# Fitting a minibinder to the loops of a DUF427 protein

How do you grip a surface where charged side chains sit among aromatic rings and prolines? Covering the greasy parts can pay off, but burying a charge without a partner is costly. That is the problem a two-helix, 64-residue minibinder faces on this loop-rich site of a DUF427 domain-containing protein. All structures and outcomes here are computational predictions, untested by experiment.

Target sequence: MPQRIPPQPGQESVWDYPRPPRLEPVSKRIQIIFNGQTIADTTAGYRVLETSHPPVYYLPPADIQMQYLQATTRGSFCEWKGNALYYHLSVGDKRVENVAWAYPTPTKNFQSIANYLAFYAQPMDACYVNSELVTPQPGEFYGGWITKDIVGPFKGTPGSWGW

Starting binder: KMKFDHKTFDEALDFFFKVEKFFSEEIKKNRGNKKKARKLKSMFMKFDHEFNDYLYENYLKDEQ

Backbone model:
Amino acid sequence: MPQRIPPQPGQESVWDYPRPPRLEPVSKRIQIIFNGQTIADTTAGYRVLETSHPPVYYLPPADIQMQYLQATTRGSFCEWKGNALYYHLSVGDKRVENVAWAYPTPTKNFQSIANYLAFYAQPMDACYVNSELVTPQPGEFYGGWITKDIVGPFKGTPGSWGW
Amino acid sequence: KMKFDHKTFDEALDFFFKVEKFFSEEIKKNRGNKKKARKLKSMFMKFDHEFNDYLYENYLKDEQ
């Protein structure tokens, strides 16, 4: 019963995104707030578009308060981008484990985001794309950032049974 | 007006979301057991990857 939602002008469907994923620069302002602190504020980000997924934004370390992040021993493998390294985020008395990731030695097609960080939105106070509050992709499986110009149906929606 | 085989793809999406719901509920039931919850998540993520890869290659690639 879930059905693809045809995008209106100015919208993108996650089901129209390519596979393998496409990397593209974004000039939109990306902001992340955690425990009252601005963790990231940039207009020099990238986004990765892959079929079935809301965009994942990759932010340059130069525009991130990296003193709040600690690299972990956790890694993962992406067949398209290579090996990821994960980070914990701690600000004051608040800490979230494995909340961000980066590709230190990405594959050829993803060289432009080497060491750029992507974040799960759900644990943050807020994430913004051009001042629009991001809706975190729901559930425990995915880390996409949903804005009103992105249409689904979205994976991870709790209680969805007949779309 | 619709140009592609909506029925077959919509049925595949319905199946996917039912599987996702099952795993989400099982993980929720097992939040107190990290090992079991992690295994359930791993099983679903493997299914998600392979199933959507198949759907893209066989139903979506030529529509984009």

The binder's first helix lies against the target's N-terminal region and its P153–G156 loop, while the second reaches target R19, E79, F141 and Y142. Each round mutates the working design, meaning the best binder so far.

## Round 1: F17M and Y56F

In the model, F17M with Y56F appears to compromise binding. Binder F17 originally rests against target P2 and P153–K155, and binder Y56 against target P18, R19 and T51. The variant, missing a ring and a hydroxyl, cannot be placed reliably, and neither loss can be singled out. The starting design stays.

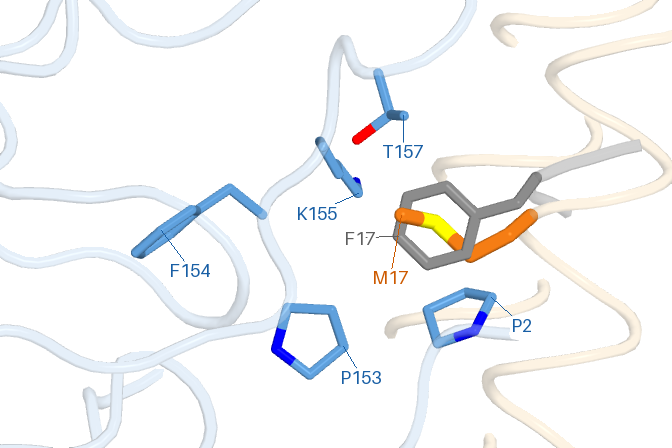
F17M, with the old side chain gray, the new one orange, and target P2, P153, F154, K155 and T157 blue. Dashes in these pictures mark polar contacts in a single prediction; the discussion ignores those that don't recur across predictions.

## Round 2: H6E and D53T

Introducing H6E and D53T is predicted to favor binding. On helix 2, position 53 trades its salt bridge with target R19 for a hydrogen bond, and neighboring binder N52 gains contact with target S52. Position 6 has no lasting target contact either way. The credit cannot be divided, and both mutations carry forward.

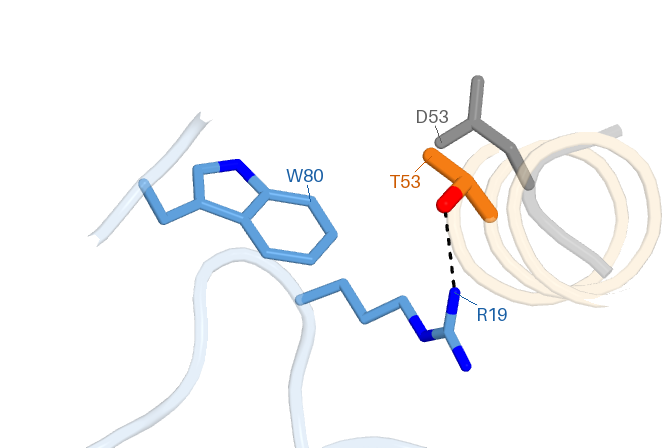
D53T beside target R19 and W80.

## Round 3: D10N and N52D

Judged against the working design, the D10N/N52D variant's predicted hold is neither firmer nor looser. Binder D52 forms salt bridges with target R19 and K155, while binder N10 settles against target M1 and Q3. The new charge pairing looks attractive, so the mutations may offset each other. Neither is kept.

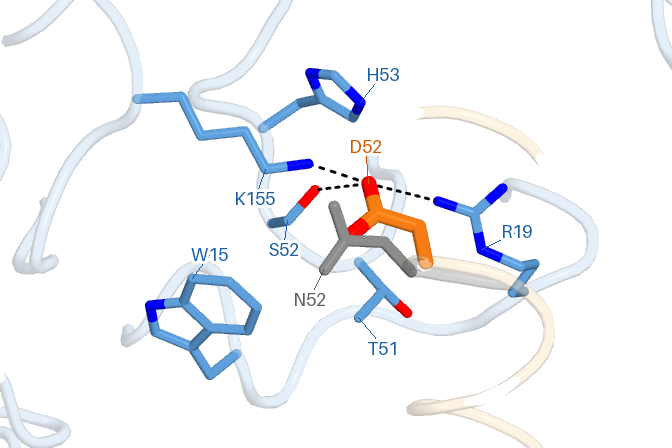
N52D among target W15, R19, S52 and K155.

## Round 4: F16I and K41M

As computed, F16I with K41M appears to weaken binding. Position 16 still touches target K155, and position 41 still touches target F141. Elsewhere, hydrogen bonds from binder D48 to target Y142 and from the binder's H49 backbone to target R19 disappear, which may explain the decline. The pair is dropped.

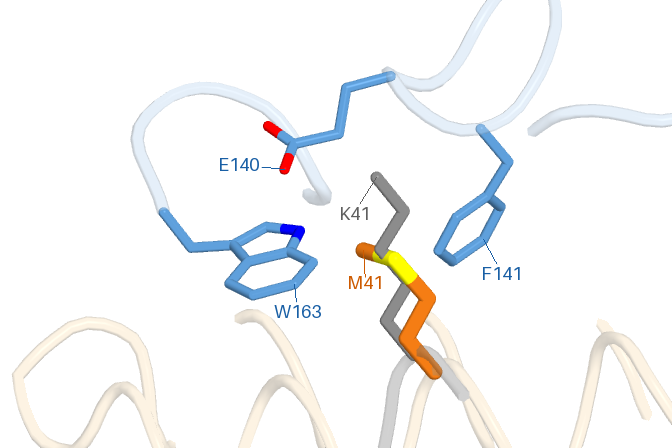
K41M near target E140, F141 and W163.

## Round 5: D48N

D48N, within the binding region, strongly disfavors predicted binding. Binder D48 hydrogen-bonds to target Y142 and forms a salt bridge with target K155. Asparagine is similar in size but neutral, and no dependable binding arrangement emerges with it, suggesting that the charge matters. D48 stays.

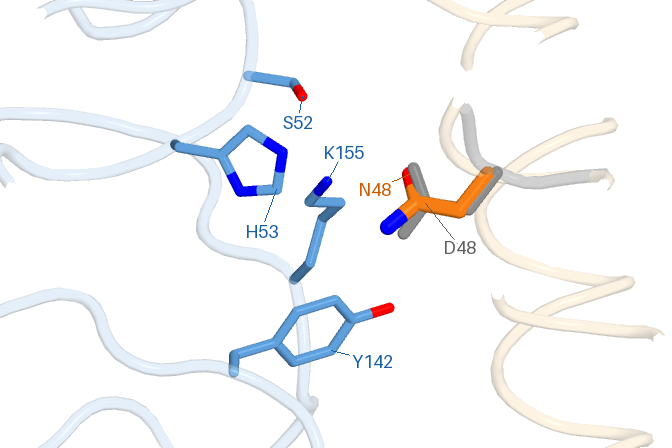
D48N, overlaid on the working design's pose, with target S52, H53, Y142 and K155.

## Round 6: F4E and N52D

Compared with the working design, the F4E/N52D variant's modelled hold is firmer. Binder N52 simply leans against target W15 and S52, whereas aspartate pairs with target R19 and K155 and hydrogen-bonds to target S52. That plausibly helps, though F4E could contribute despite making no consistent target contact. Both mutations join the working design.

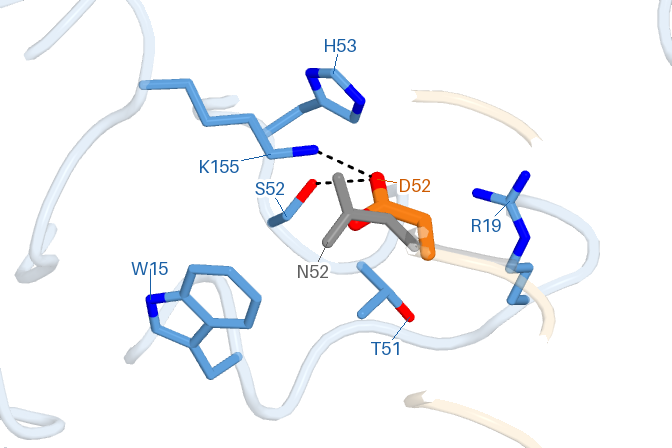
N52D with target R19, S52, H53 and K155.

## Round 7: F16I

In the prediction, F16I appears to boost binding. The smaller, branched side chain keeps contact with target K155. Binder E20 now meets target F141 and Y142, and binder K41 hydrogen-bonds to the target's E140 backbone, perhaps outweighing hydrogen bonds lost elsewhere. F16I is kept. This casts suspicion on K41M in round 4, although the background has since changed.

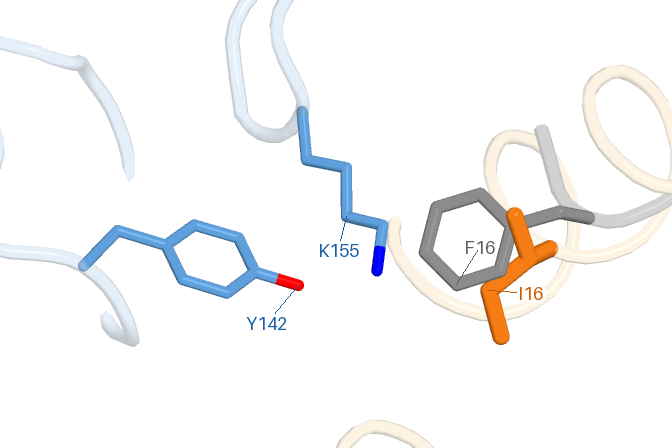
F16I beside target Y142 and K155.

## Round 8: T53D

T53D has a neutral influence on predicted binding. Binder T53 now only grazes target R19 and W80. Aspartate restores the salt bridge to R19 but sits near the target's negatively charged E79, so attraction and repulsion may cancel. Threonine stays.

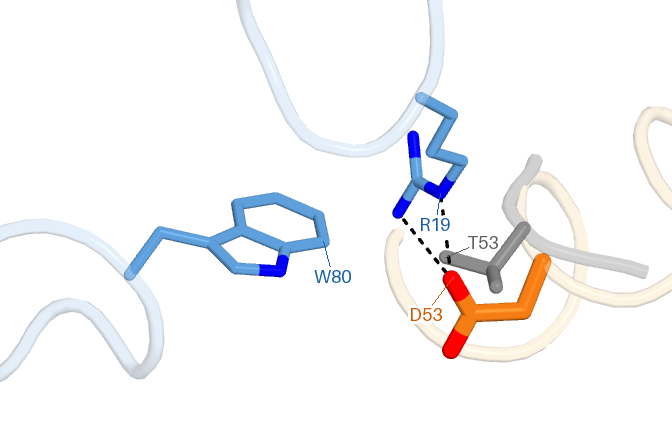
T53D beside target R19 and W80.

## Round 9: D10N and T53D

Against the working design, the D10N/T53D variant's computed hold is looser. Position 10 loses its hydrogen bond to target Q3, while binder D53 again lies near target R19 and E79. Since T53D alone is neutral, D10N is the likely liability, which also fits round 3. Both are discarded.

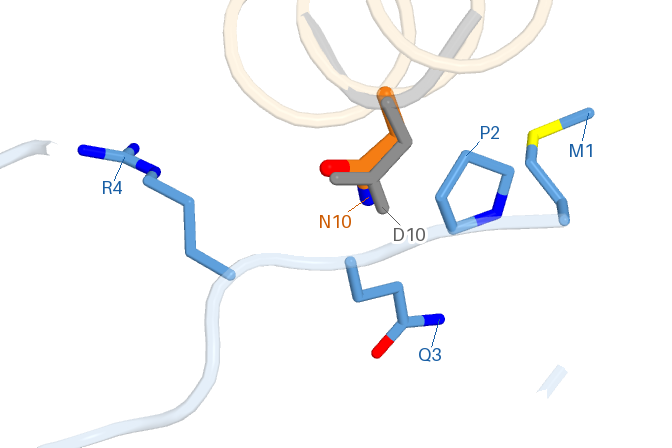
D10N alongside target M1, P2, Q3 and R4.

## Round 10: M45F

As modelled, M45F appears to compromise binding. Either side chain touches target F141, but with phenylalanine, binder K41 loses its hydrogen bond to the target's E140 backbone and binder D48 fits less closely against target Y142. A rigid ring may suit this spot less than flexible methionine, which stays.

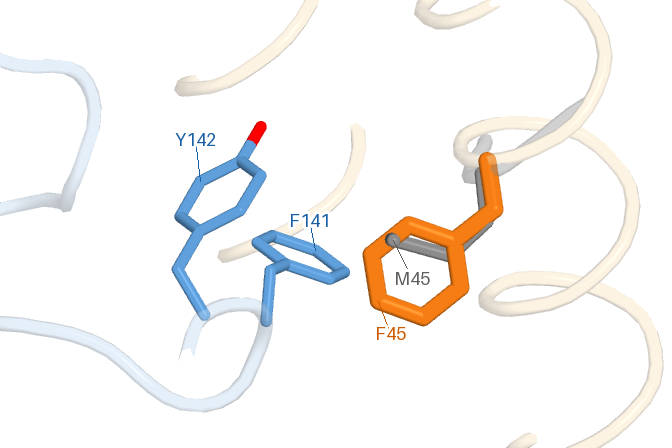
M45F next to target F141 and Y142.

## Round 11: F9W and D14M

F9W and D14M, both on helix 1, are predicted to disfavor binding sharply. Position 9 still meets target R4 and W15, and position 14 still meets target M1 and P2. The contacts offer little explanation for so large a drop. Neither mutation is adopted.

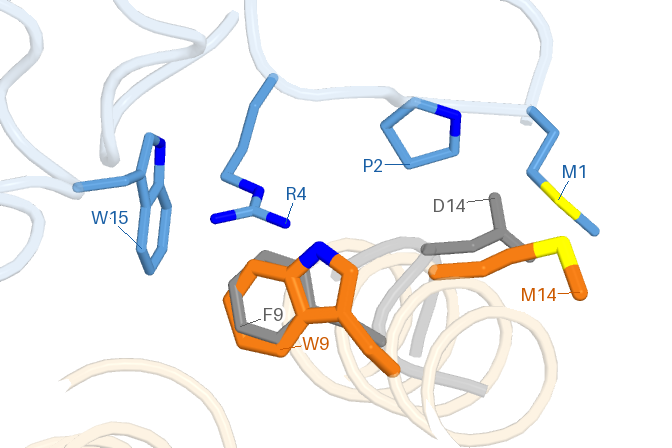
F9W and D14M with target M1, P2, R4 and W15.

## Round 12: E11L and L60K

Next to the working design, the E11L/L60K variant's expected hold is far looser. Binder E11 only brushes target M1, as binder L60 does target R4, W15 and T51, yet the variant finds no convincing placement. Lysine might repel R4, but the mutations are not tested separately. Both are set aside.

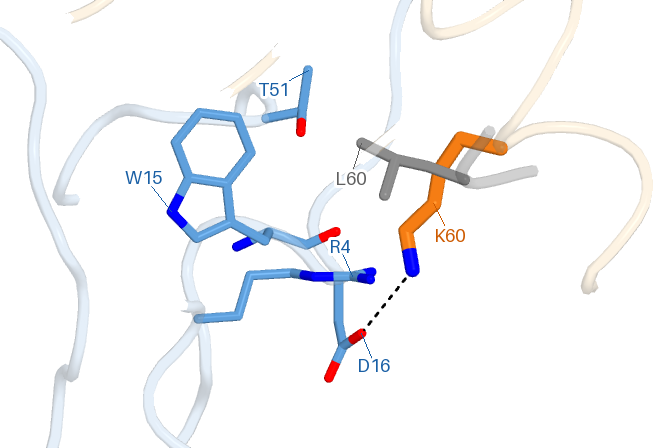
L60K near target R4, W15, D16 and T51.

## Round 13: K21M and D52W

In the model, K21M with D52W appears to damage binding severely. Binder K21 has no regular target partner, whereas binder D52 pairs with target R19 and K155. The variant's position on the target becomes uncertain. Losing the acid is a plausible cause, though this pair alone cannot establish it. Neither is kept.

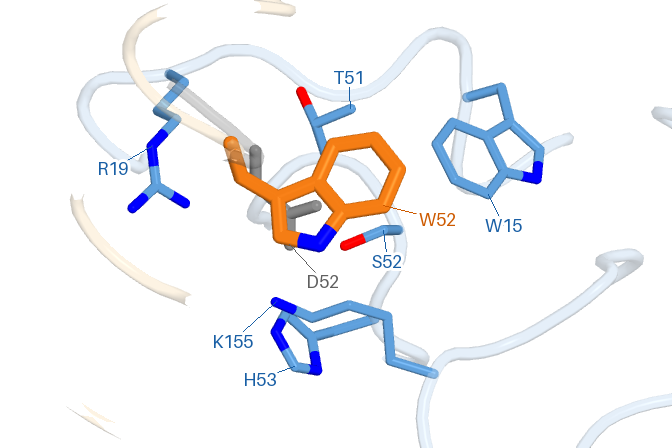
D52W among target W15, R19, S52 and K155.

## Round 14: D14F and T53D

Combining D14F and T53D disfavors predicted binding. Binder F14 meets target M1 and P2 just as aspartate does, and binder D53 regains its mixed charge environment, while binder K41 loses its hydrogen bond to target E140. Round 8 points toward D14F as the problem, perhaps because this position prefers a polar group. The working design stands.

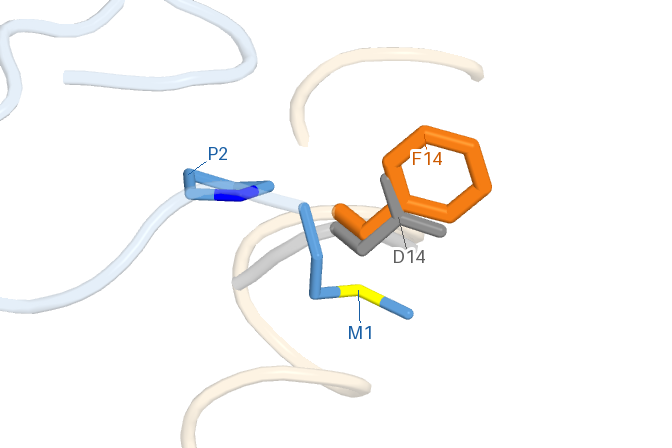
D14F beside target M1 and P2.

## Round 15: F23E

Relative to the working design, the F23E variant's predicted grip is much looser. Binder F23 only skims target F141, and glutamate makes no stable contact. Binder E20 also loses touch with target F141 and Y142, so the ring may support the interface indirectly, perhaps by bracing the helices. F23 stays.

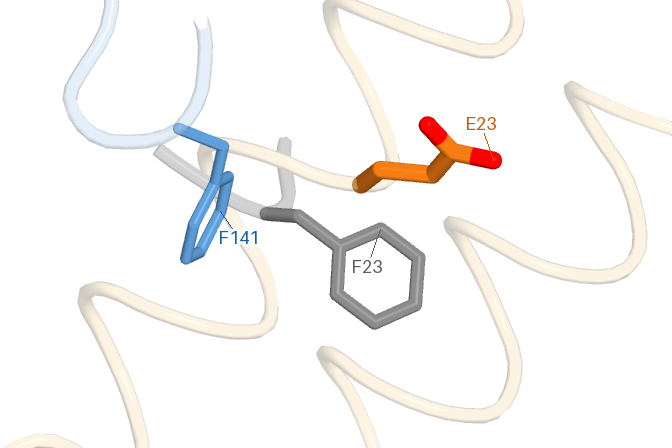
F23E near target F141.

## Round 16: D10E and F17Y

As computed, D10E with F17Y appears to weaken binding greatly. Binder E10 touches target Q3 without the hydrogen bond. Binder Y17 leaves target P2 and P153–K155 for target T157, P158 and W161, possibly because its hydroxyl fits poorly in the original niche. Either change could be responsible, and both are dropped.

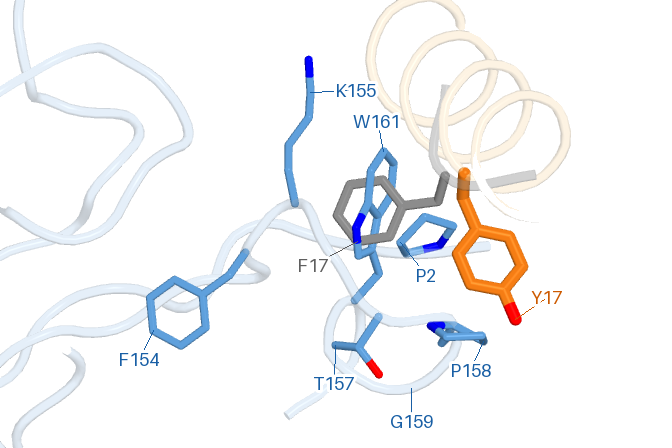
F17Y with target P2, F154, K155, T157, P158 and W161.

## Round 17: S24Y and D48G

S24Y and D48G together heavily disfavor modelled binding. Binder S24 lightly touches target F141, while glycine at 48 removes the carboxylate that engages target Y142 and K155. No trustworthy complex emerges, echoing D48N, though tyrosine's bulk or glycine's flexibility could also contribute. Neither carries forward.

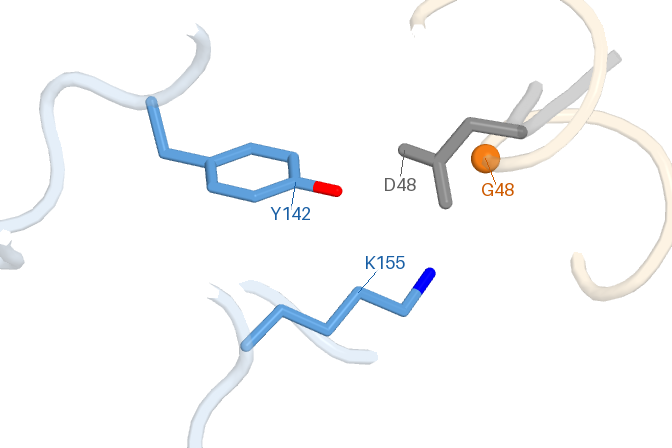
D48G, overlaid on the working design's pose, with target Y142 and K155.

## Round 18: D52W

Judged against the working design, the D52W variant's predicted hold is far looser. A bulky, neutral ring replaces the acid that engages target R19, S52 and K155, and the binder again cannot be placed reliably. D52W is thus enough to cause a drop like that of round 13 without K21M. D52 stays.

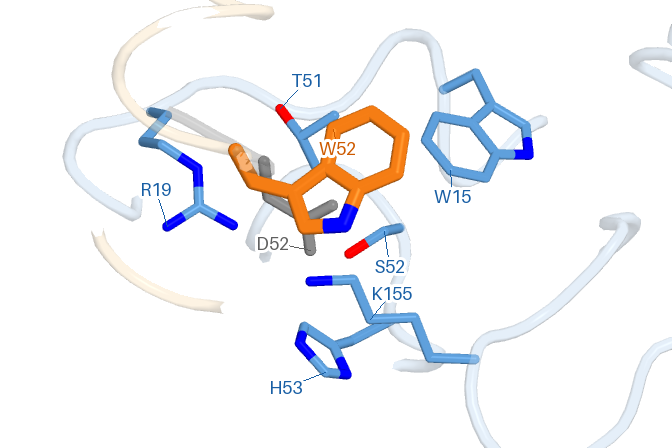
D52W with target R19, S52, H53 and K155.

## What this target wants

The best design is the one from round 7, carrying F4E, H6E, F16I, N52D and D53T. It is predicted to bind far better than the start, with a confidently modelled interface.

Final binder: KMKEDEKTFDEALDFIFKVEKFFSEEIKKNRGNKKKARKLKSMFMKFDHEFDTYLYENYLKDEQ

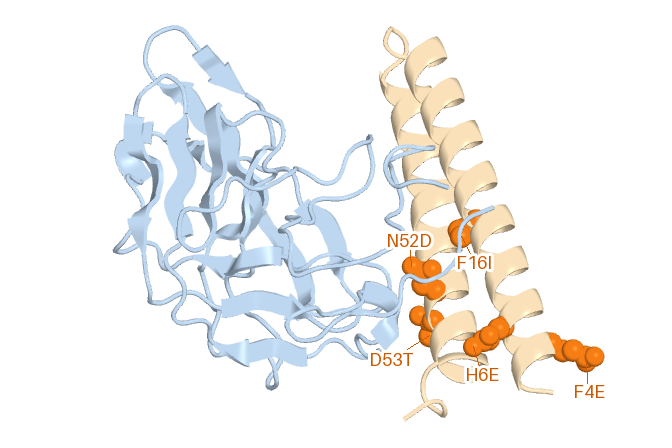
The final complex, with the target pale blue, the binder pale orange, and side chains that differ from the start as orange spheres.

The predictions favor aspartates at binder positions 48 and 52. Both pair with target K155, with D48 also engaging target Y142 and D52 reaching target R19 and S52. Nearby, binder H49 hydrogen-bonds to target E79, and binder Y56 covers target P18, R19 and T51. Position 53 accepts threonine or aspartate.

Around target F141, the models favor flexible methionine at binder position 45 and probably lysine at 41, supported by binder E20, I27 and F44. Along helix 1, they prefer isoleucine to phenylalanine at 16 and a hydrogen-bonding aspartate at 10. Binder F9 and L13 cover target W15, while binder F17 nestles between target P2 and the P153–K155 loop.

The predictions argue against neutralizing position 48, putting a bulky ring at 45 or 52, or placing an acid at 23. Replacing binder F17 or making position 14 hydrophobic also looks risky, although that evidence comes only from paired mutations.